A serine at the start of a helix, just past an aspartate in the preceding loop, marks the site on a Bacillaceae anti-sigma factor antagonist where this nanobody is modelled to bind. All structures and effects on binding are computed rather than measured.

Target sequence: MIHFSTKEENERLEVTFEGDLDIDSTEVIGEQLLPLMGKYKSVLINFEQVPFVDSSGIGLLLDMVQTLGEAGTDVTISHVQKDVQDVFELLQIPDILGEGVVI

Starting nanobody: QVQLVETGGGLVQPGGSLRLSCTASGFTFDDFFEHWVRQAPGKGLEWLSGILNIRGYTFYADSVKGRFTISRDNAKNTLYLQMNSLQPDDTAVYFCAKVRLSRKTGPQLYWGQGTQVTVSS

Predicted complex (target, then binder):
Amino acid sequence: MIHFSTKEENERLEVTFEGDLDIDSTEVIGEQLLPLMGKYKSVLINFEQVPFVDSSGIGLLLDMVQTLGEAGTDVTISHVQKDVQDVFELLQIPDILGEGVVI
Amino acid sequence: QVQLVETGGGLVQPGGSLRLSCTASGFTFDDFFEHWVRQAPGKGLEWLSGILNIRGYTFYADSVKGRFTISRDNAKNTLYLQMNSLQPDDTAVYFCAKVRLSRKTGPQLYWGQGTQVTVSS
């Protein structure tokens, strides 16, 4: 399950994820994070403390980025750990999310 | 014991169509990501398409977008690749692959033996 902390600066939000991005993260992302992140022009999501993602977690990530993009919020994802980066590359996640989202 | 078996390859004329199948056995249903990959003569592996089984999201390499369609039948535990408008440079051995995500072992990649597709007059 993901826990998060935030740091706000003007119209930018920094979100630090901690823990596993999985099915148990559904309420945190859908009910807490999405409404909050949608209020900003840009959001940076720091993955430094995310050691594992599963298929449900990837689905939540794709839904979140798409929903925020449709609302006009630019999303970037940074500091992806090696094991999670390997999953992202195997699944072509950077191409799916679009240029400049995963940095 | 895990096995992936591709079928549906063969000889087809330019502009033709083929549907590849990949049937899995020995798998329990888990968090698998499924892909099609090919290897043309004298070339390396080329990733073509993937599907996220839980959400049904599909994605494609630019080289096949609009011509190939990935799909899955969960009841049959079978992955498909519908290939339309085939051209000679689509000639390759086509493989299905599954990625299982595991916290303990990291991603586990399983491959089939491949099926030959030849596009020629």

Numbering is sequential along each chain and follows no antibody scheme. Mutated residues always belong to the nanobody, and the residues they touch belong to the target. Each variant is built from the parent, the best design up to that point.

The first variant has glycine in place of both Phe33 in CDR1 and Arg55 in CDR2. Phe33 rests against target Ser55, Ile58 and Leu91, while Arg55 lies over Gly59 and forms a salt bridge with Asp63. Predicted binding is impaired. No reliable pose emerges, so the loss of nonpolar contact and charge pairing is only a plausible cause.

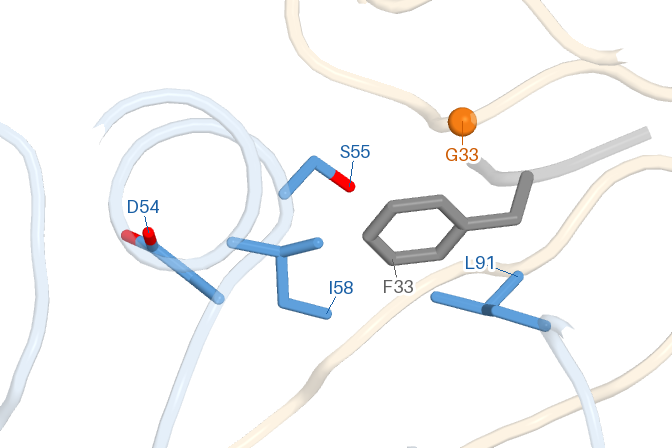
Glycine in place of Phe33 near target Ser55, Ile58 and Leu91, with the old side chain gray, the new residue orange and target residues blue. Dashes in these pictures mark polar contacts in a single prediction; the text counts only contacts that most of the models share.

Glycine in place of Phe33 is next paired with isoleucine in place of Leu101, a CDR3 residue touching target Phe52, Asp54 and Val87. The variant is modelled as neither appreciably stronger nor weaker than the parent. Gly33 only grazes Leu91, Ile101 keeps the leucine's partners, and nanobody Arg55 settles against Asp63. Gains elsewhere may offset the missing ring.

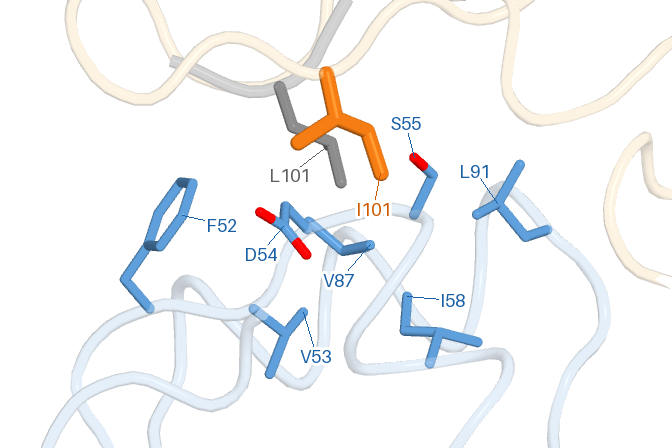
Isoleucine in place of Leu101, near target Phe52, Asp54 and Val87.

In CDR1, threonine in place of Asp31 accompanies phenylalanine in place of His35. Asp31 hydrogen-bonds to target Ser55 but sits near the like charge of Asp54, and His35 touches Leu91. The pair makes predicted binding essentially no different. Thr31 still touches Ser55, and Phe35 brushes Leu90 and Leu91. Relief from repulsion may be balanced by the lost hydrogen bond.

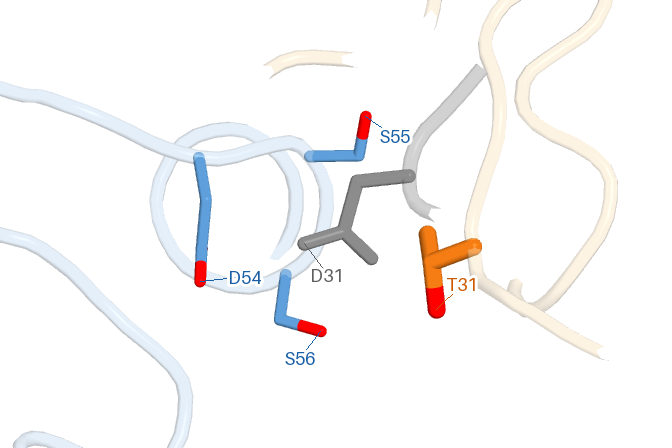
Threonine in place of Asp31, near target Asp54, Ser55 and Ser56.

Phenylalanine in place of His35, which touches target Leu91, is combined with isoleucine in place of Leu101, which touches Phe52, Asp54 and Val87. Together they strengthen predicted binding, and both are carried forward. Both new side chains meet Leu91, and the Ile101 backbone hydrogen-bonds to Ser55, including its main chain. Nanobody Asp31 is also no longer close to Asp54. Better burial of Leu91 and the backbone bonds probably help, although neither mutation improved the prediction in its earlier pairing.

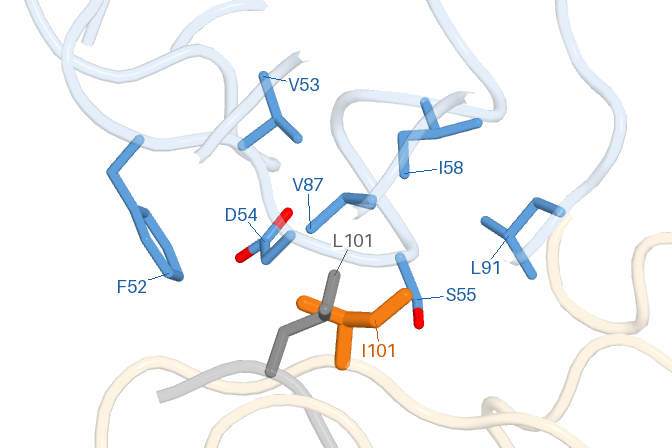
Isoleucine in place of Leu101, near target Asp54, Ser55, Val87 and Leu91.

Another variant carries histidine in place of both Phe33, which contacts target Ser55, Ile58 and Leu91, and Arg55, which pairs with Asp63. Its computed binding is impaired. His33 hydrogen-bonds to the Ser55 backbone and keeps Ile58 but leaves Leu91, while His55 touches Gly59 and Leu60 with no salt bridge. Polar and mostly uncharged, histidine likely replaces neither a hydrophobic ring nor a long cation well.

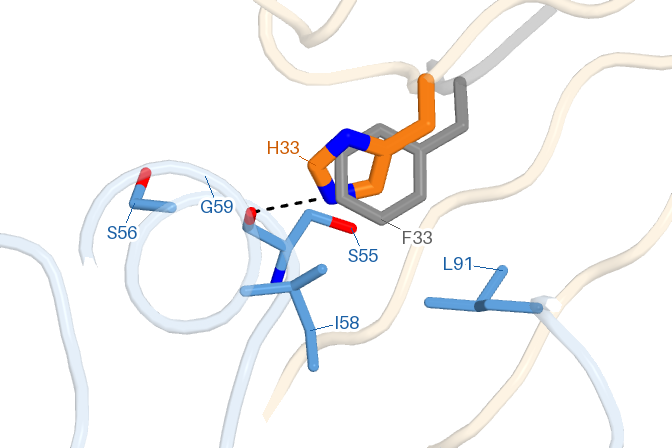
Histidine in place of Phe33, near target Ser55, Ile58 and Leu91.

In CDR2, methionine is placed at both Leu52 and Phe59, which lean on target Leu62 and Ile96, respectively. The variant is predicted to be a weaker binder than the parent. Met52 meets Gly59 instead, and Met59 stays on Ile96. Flexible chains may fit these helical surfaces less snugly, a cost apparently not repaid by new contacts from nanobody Asp31 and Phe33.

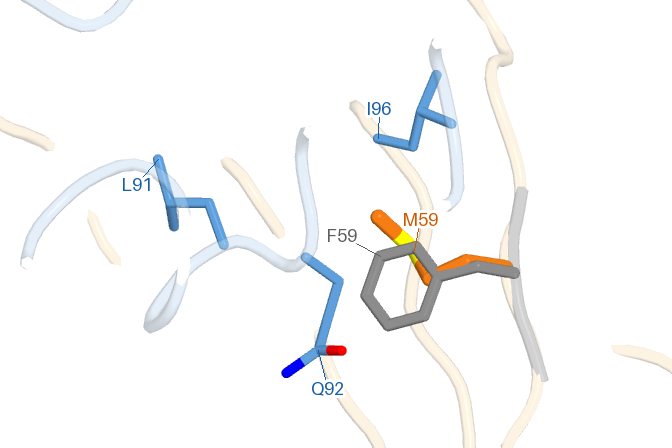
Methionine in place of Phe59 near target Leu91, Gln92 and Ile96, with the parent overlaid on the new pose.

Valine in place of Ile54 comes with leucine in place of Pro107. Ile54 in CDR2 has no stable target contact, and Pro107 in CDR3 only skims Leu90. The mutations make predicted binding stronger, and the variant becomes the parent. Val54 remains without a partner, whereas Leu107 sits against Leu90, though nanobody Ile101 loses Leu91. Fuller hydrophobic contact with Leu90 is the likelier explanation, but the two mutations are not tested apart.

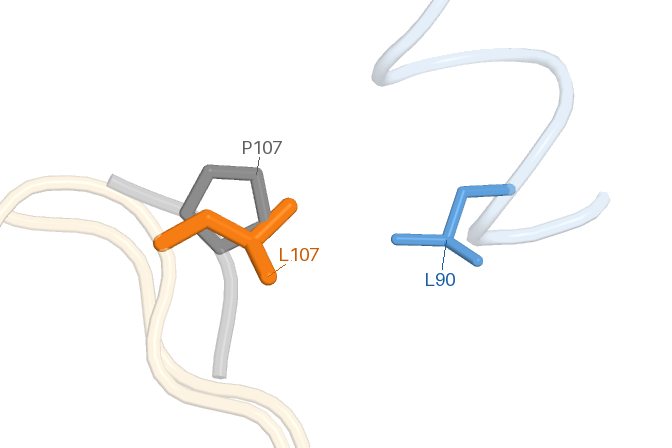
Leucine in place of Pro107, beside target Leu90.

Threonine in place of Arg55 is joined by histidine in place of Tyr57. Arg55 contacts target Gly59 and Asp63, while Tyr57 lies against Leu62 on the same helix and hydrogen-bonds to Asp63 and Gln66. The pair weakens modelled binding. Thr55 makes no lasting contact, and His57 touches only Asp63, without hydrogen bonds. The shorter side chains probably cannot sustain this polar network.

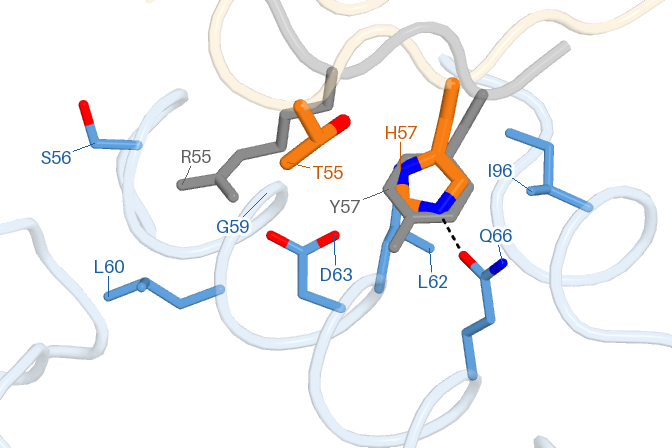
Histidine in place of Tyr57 and threonine in place of Arg55, near target Gly59, Leu62, Asp63 and Gln66.

Histidine returns in place of Phe35, the neighbor of target Leu91, alongside glycine in place of Arg55, the partner of Gly59 and Asp63. Binding is predicted to be impaired. His35 scarcely reaches Leu91, Gly55 has no steady partner, and nanobody Tyr57 loses Leu62 and its bond to the Asp63 backbone. Both the nonpolar and the charged losses may contribute.

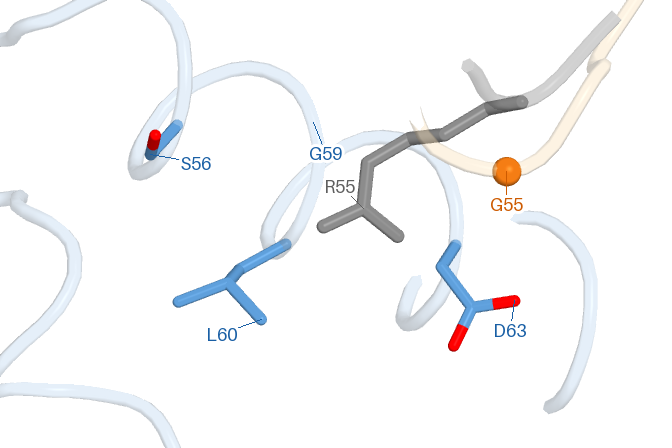
Glycine in place of Arg55, near target Gly59 and Asp63.

Glutamine in place of Arg55 is tried with tyrosine in place of Leu107. The arginine contacts target Gly59 and Asp63, and the leucine contacts Leu90. This variant is modelled as a far weaker binder. Tyr107 retains Leu90, but the pose shifts: Gln55 meets Ile23, and nanobody Phe33 and Phe35 lose contacts. Neutral glutamine cannot form the salt bridge, which may help hold the nanobody in register, and the bulkier tyrosine could add to the displacement.

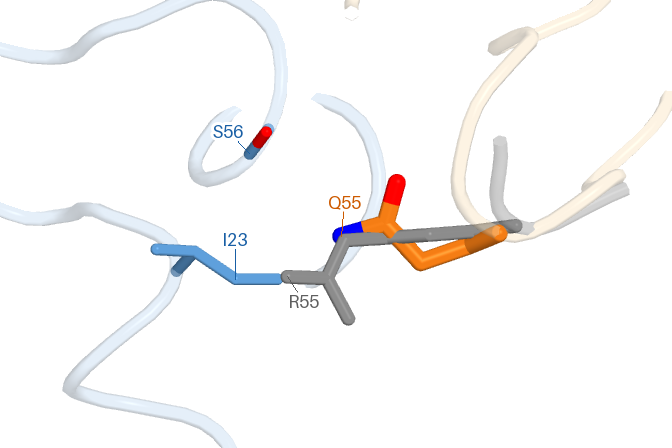
Glutamine in place of Arg55 near target Ile23 and Ser56, with the parent overlaid on the new pose.

Asparagine in place of Tyr57 accompanies lysine in place of Arg103. Tyr57 contacts target Leu62, Asp63 and Gln66, while Arg103 in CDR3 pairs with Asp20 and rests on Phe52, both in loops. The mutations make computed binding weaker. Lys103 preserves both interactions, and Asn57 still hydrogen-bonds to Asp63 and Gln66 but lacks the ring's packing and the backbone bond. This suggests that side-chain hydrogen bonds alone do not replace tyrosine.

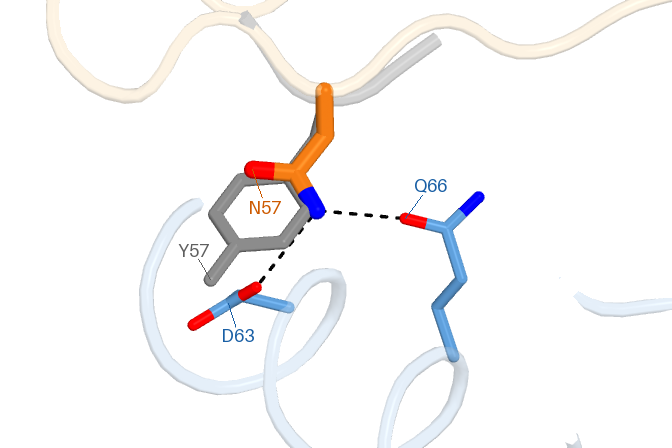
Asparagine in place of Tyr57 near target Asp63 and Gln66, with the parent overlaid on the new pose.

Glycine in place of Arg55, which engages target Gly59 and Asp63, is paired with valine in place of Arg100, a CDR3 residue that grazes Ser55. The combination weakens predicted binding. Val100 remains just as peripheral, while Gly55 has no stable contact, so the missing salt bridge is the more likely cause.

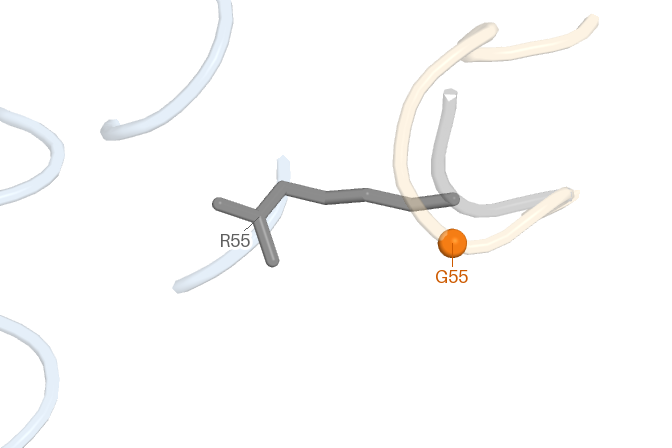
Glycine in place of Arg55, with the parent overlaid on the new pose.

Glycine in place of both Phe33 and Arg55 is revisited on the present parent, where Phe33 touches target Ser55, Ile58 and Leu91 and Arg55 touches Gly59 and Asp63. Predicted binding is severely impaired. Neither glycine holds a contact, and nanobody Ile101 loses its backbone bonds to Ser55. Removing both large side chains appears to loosen the interface as far as CDR3.

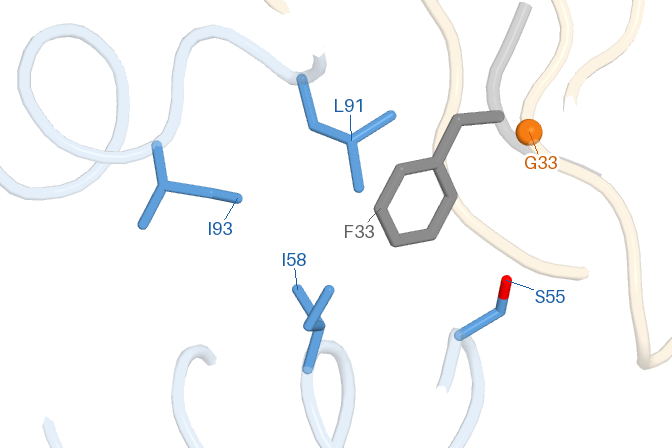
Glycine in place of Phe33, near target Ser55, Ile58, Leu91 and Ile93.

Leucine in place of Phe32 is combined with valine in place of Arg100. Phe32 in CDR1 has no steady partner, and Arg100 only brushes target Ser55. The variant is predicted to be the stronger binder and becomes the parent. Neither new side chain adds a contact. Elsewhere, nanobody Phe33 reaches Ile93, Arg55 hydrogen-bonds to the Gly59 backbone, and Asp31 trades a bond to Ser55 for contact with Ser56. The effect may be indirect, through the seating of the loops.

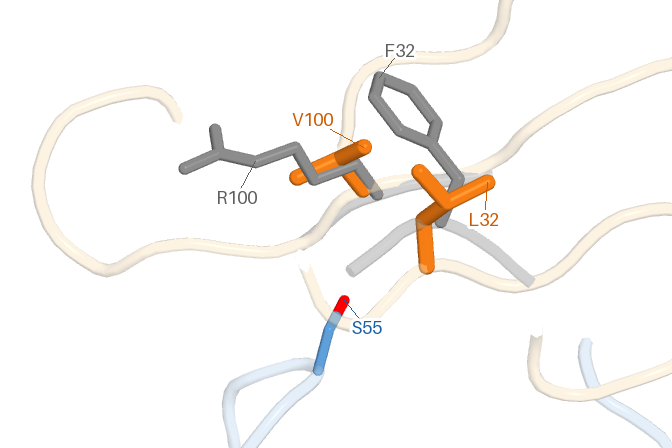
Valine in place of Arg100 and leucine in place of Phe32, shown with target Ser55.

Tryptophan in place of Phe35 comes with isoleucine in place of Leu107, at positions that touch target Leu91 and Leu90, respectively. The pair makes modelled binding weaker. Trp35 spans both leucines and Ile107 keeps Leu90, while the nanobody's framework Trp47 moves from Leu90 to Gln92. These contacts do not clearly explain the decline.

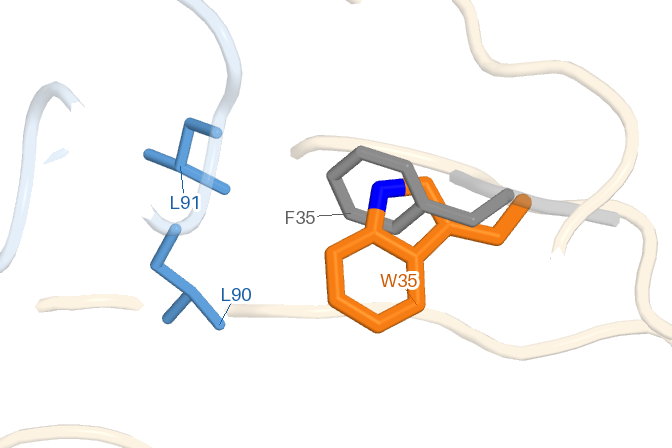
Tryptophan in place of Phe35, near target Leu90 and Leu91.

Histidine in place of Phe35, which touches target Leu91, is joined by glycine in place of Phe59, which covers Gln92 and Ile96. The mutations weaken predicted binding. His35 keeps Leu91, but the new glycine only skims Asp95 and Ile96, and nanobody Arg55 and Tyr57 lose their bonds to the target backbone. The Phe59 ring may both bury Ile96 and steady CDR2.

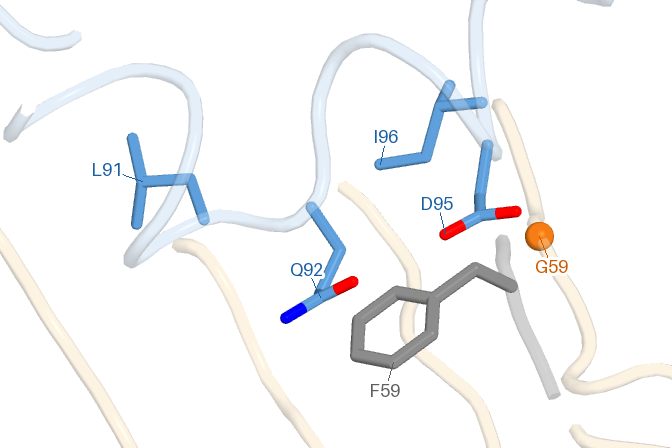
Glycine in place of Phe59, near target Gln92, Asp95 and Ile96.

Valine in place of Arg55 accompanies lysine in place of Arg103. These arginines form salt bridges with target Asp63 and Asp20, respectively. Computed binding is severely impaired, and the complex cannot be placed with confidence. Since lysine preserved the Asp20 pairing earlier, the short, uncharged valine is the more probable cause.

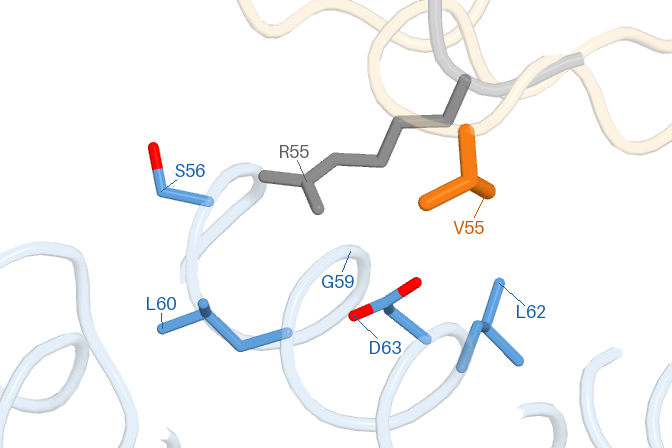
Valine in place of Arg55, near target Gly59, Leu62 and Asp63.

Glycine in place of Arg55 is combined with leucine in place of Ile101. Arg55 holds target Gly59 and Asp63, while Ile101 touches Phe52, Asp54 and Val87 and bonds to Ser55 through its backbone. The variant is predicted to be a far weaker binder. No dependable pose is available, but disturbing anchors in both CDR2 and CDR3 could account for the large drop.

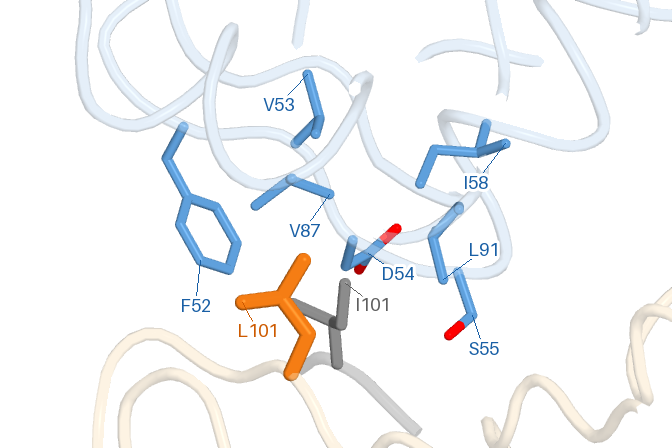
Leucine in place of Ile101, near target Phe52, Asp54, Ser55 and Val87.

The best design overall carries leucine in place of Phe32, phenylalanine in place of His35, valine in place of Ile54, valine in place of Arg100, isoleucine in place of Leu101 and leucine in place of Pro107. It is predicted to bind far better than the starting nanobody, and its interface is modelled with confidence.

Final nanobody: QVQLVETGGGLVQPGGSLRLSCTASGFTFDDLFEFWVRQAPGKGLEWLSGILNVRGYTFYADSVKGRFTISRDNAKNTLYLQMNSLQPDDTAVYFCAKVVISRKTGLQLYWGQGTQVTVSS

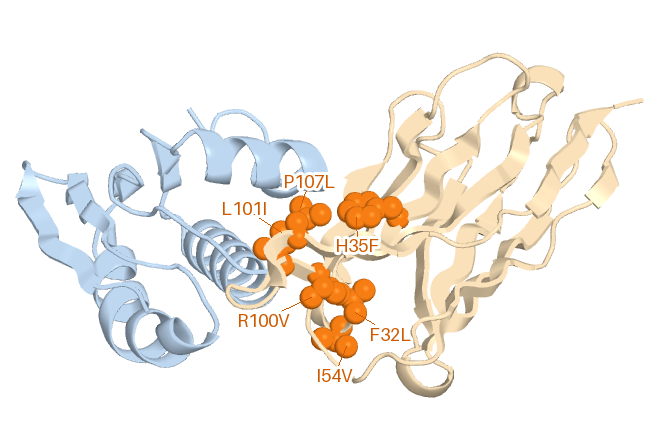
The final complex, with the target pale blue, the nanobody pale orange and the side chains that differ from the start as orange spheres.

The predictions favor a hydrophobic center flanked by salt bridges. In the center, nanobody Phe33, Phe35 and Val99 gather around target Leu91, Trp47 and Leu107 cover Leu90, and Phe59 covers Ile96. Nanobody position 101 suits isoleucine, which meets Phe52 and Val87 while its backbone bonds to Ser55. On one flank, the long cation of Arg55 and the ring and hydroxyl of Tyr57 engage the target helix around Asp63. On the other, a positive side chain at nanobody position 103 pairs with target Asp20.

Above all, the predictions favor keeping Arg55, since every variant lacking it fares worse. They also weigh against smaller side chains at nanobody positions 57 and 59, and give no support for enlarging Phe35 to tryptophan. Positions with little direct contact, such as Leu32 and Val100, may still shape the fit. Because all mutations come in pairs, each preference at a single position remains an inference.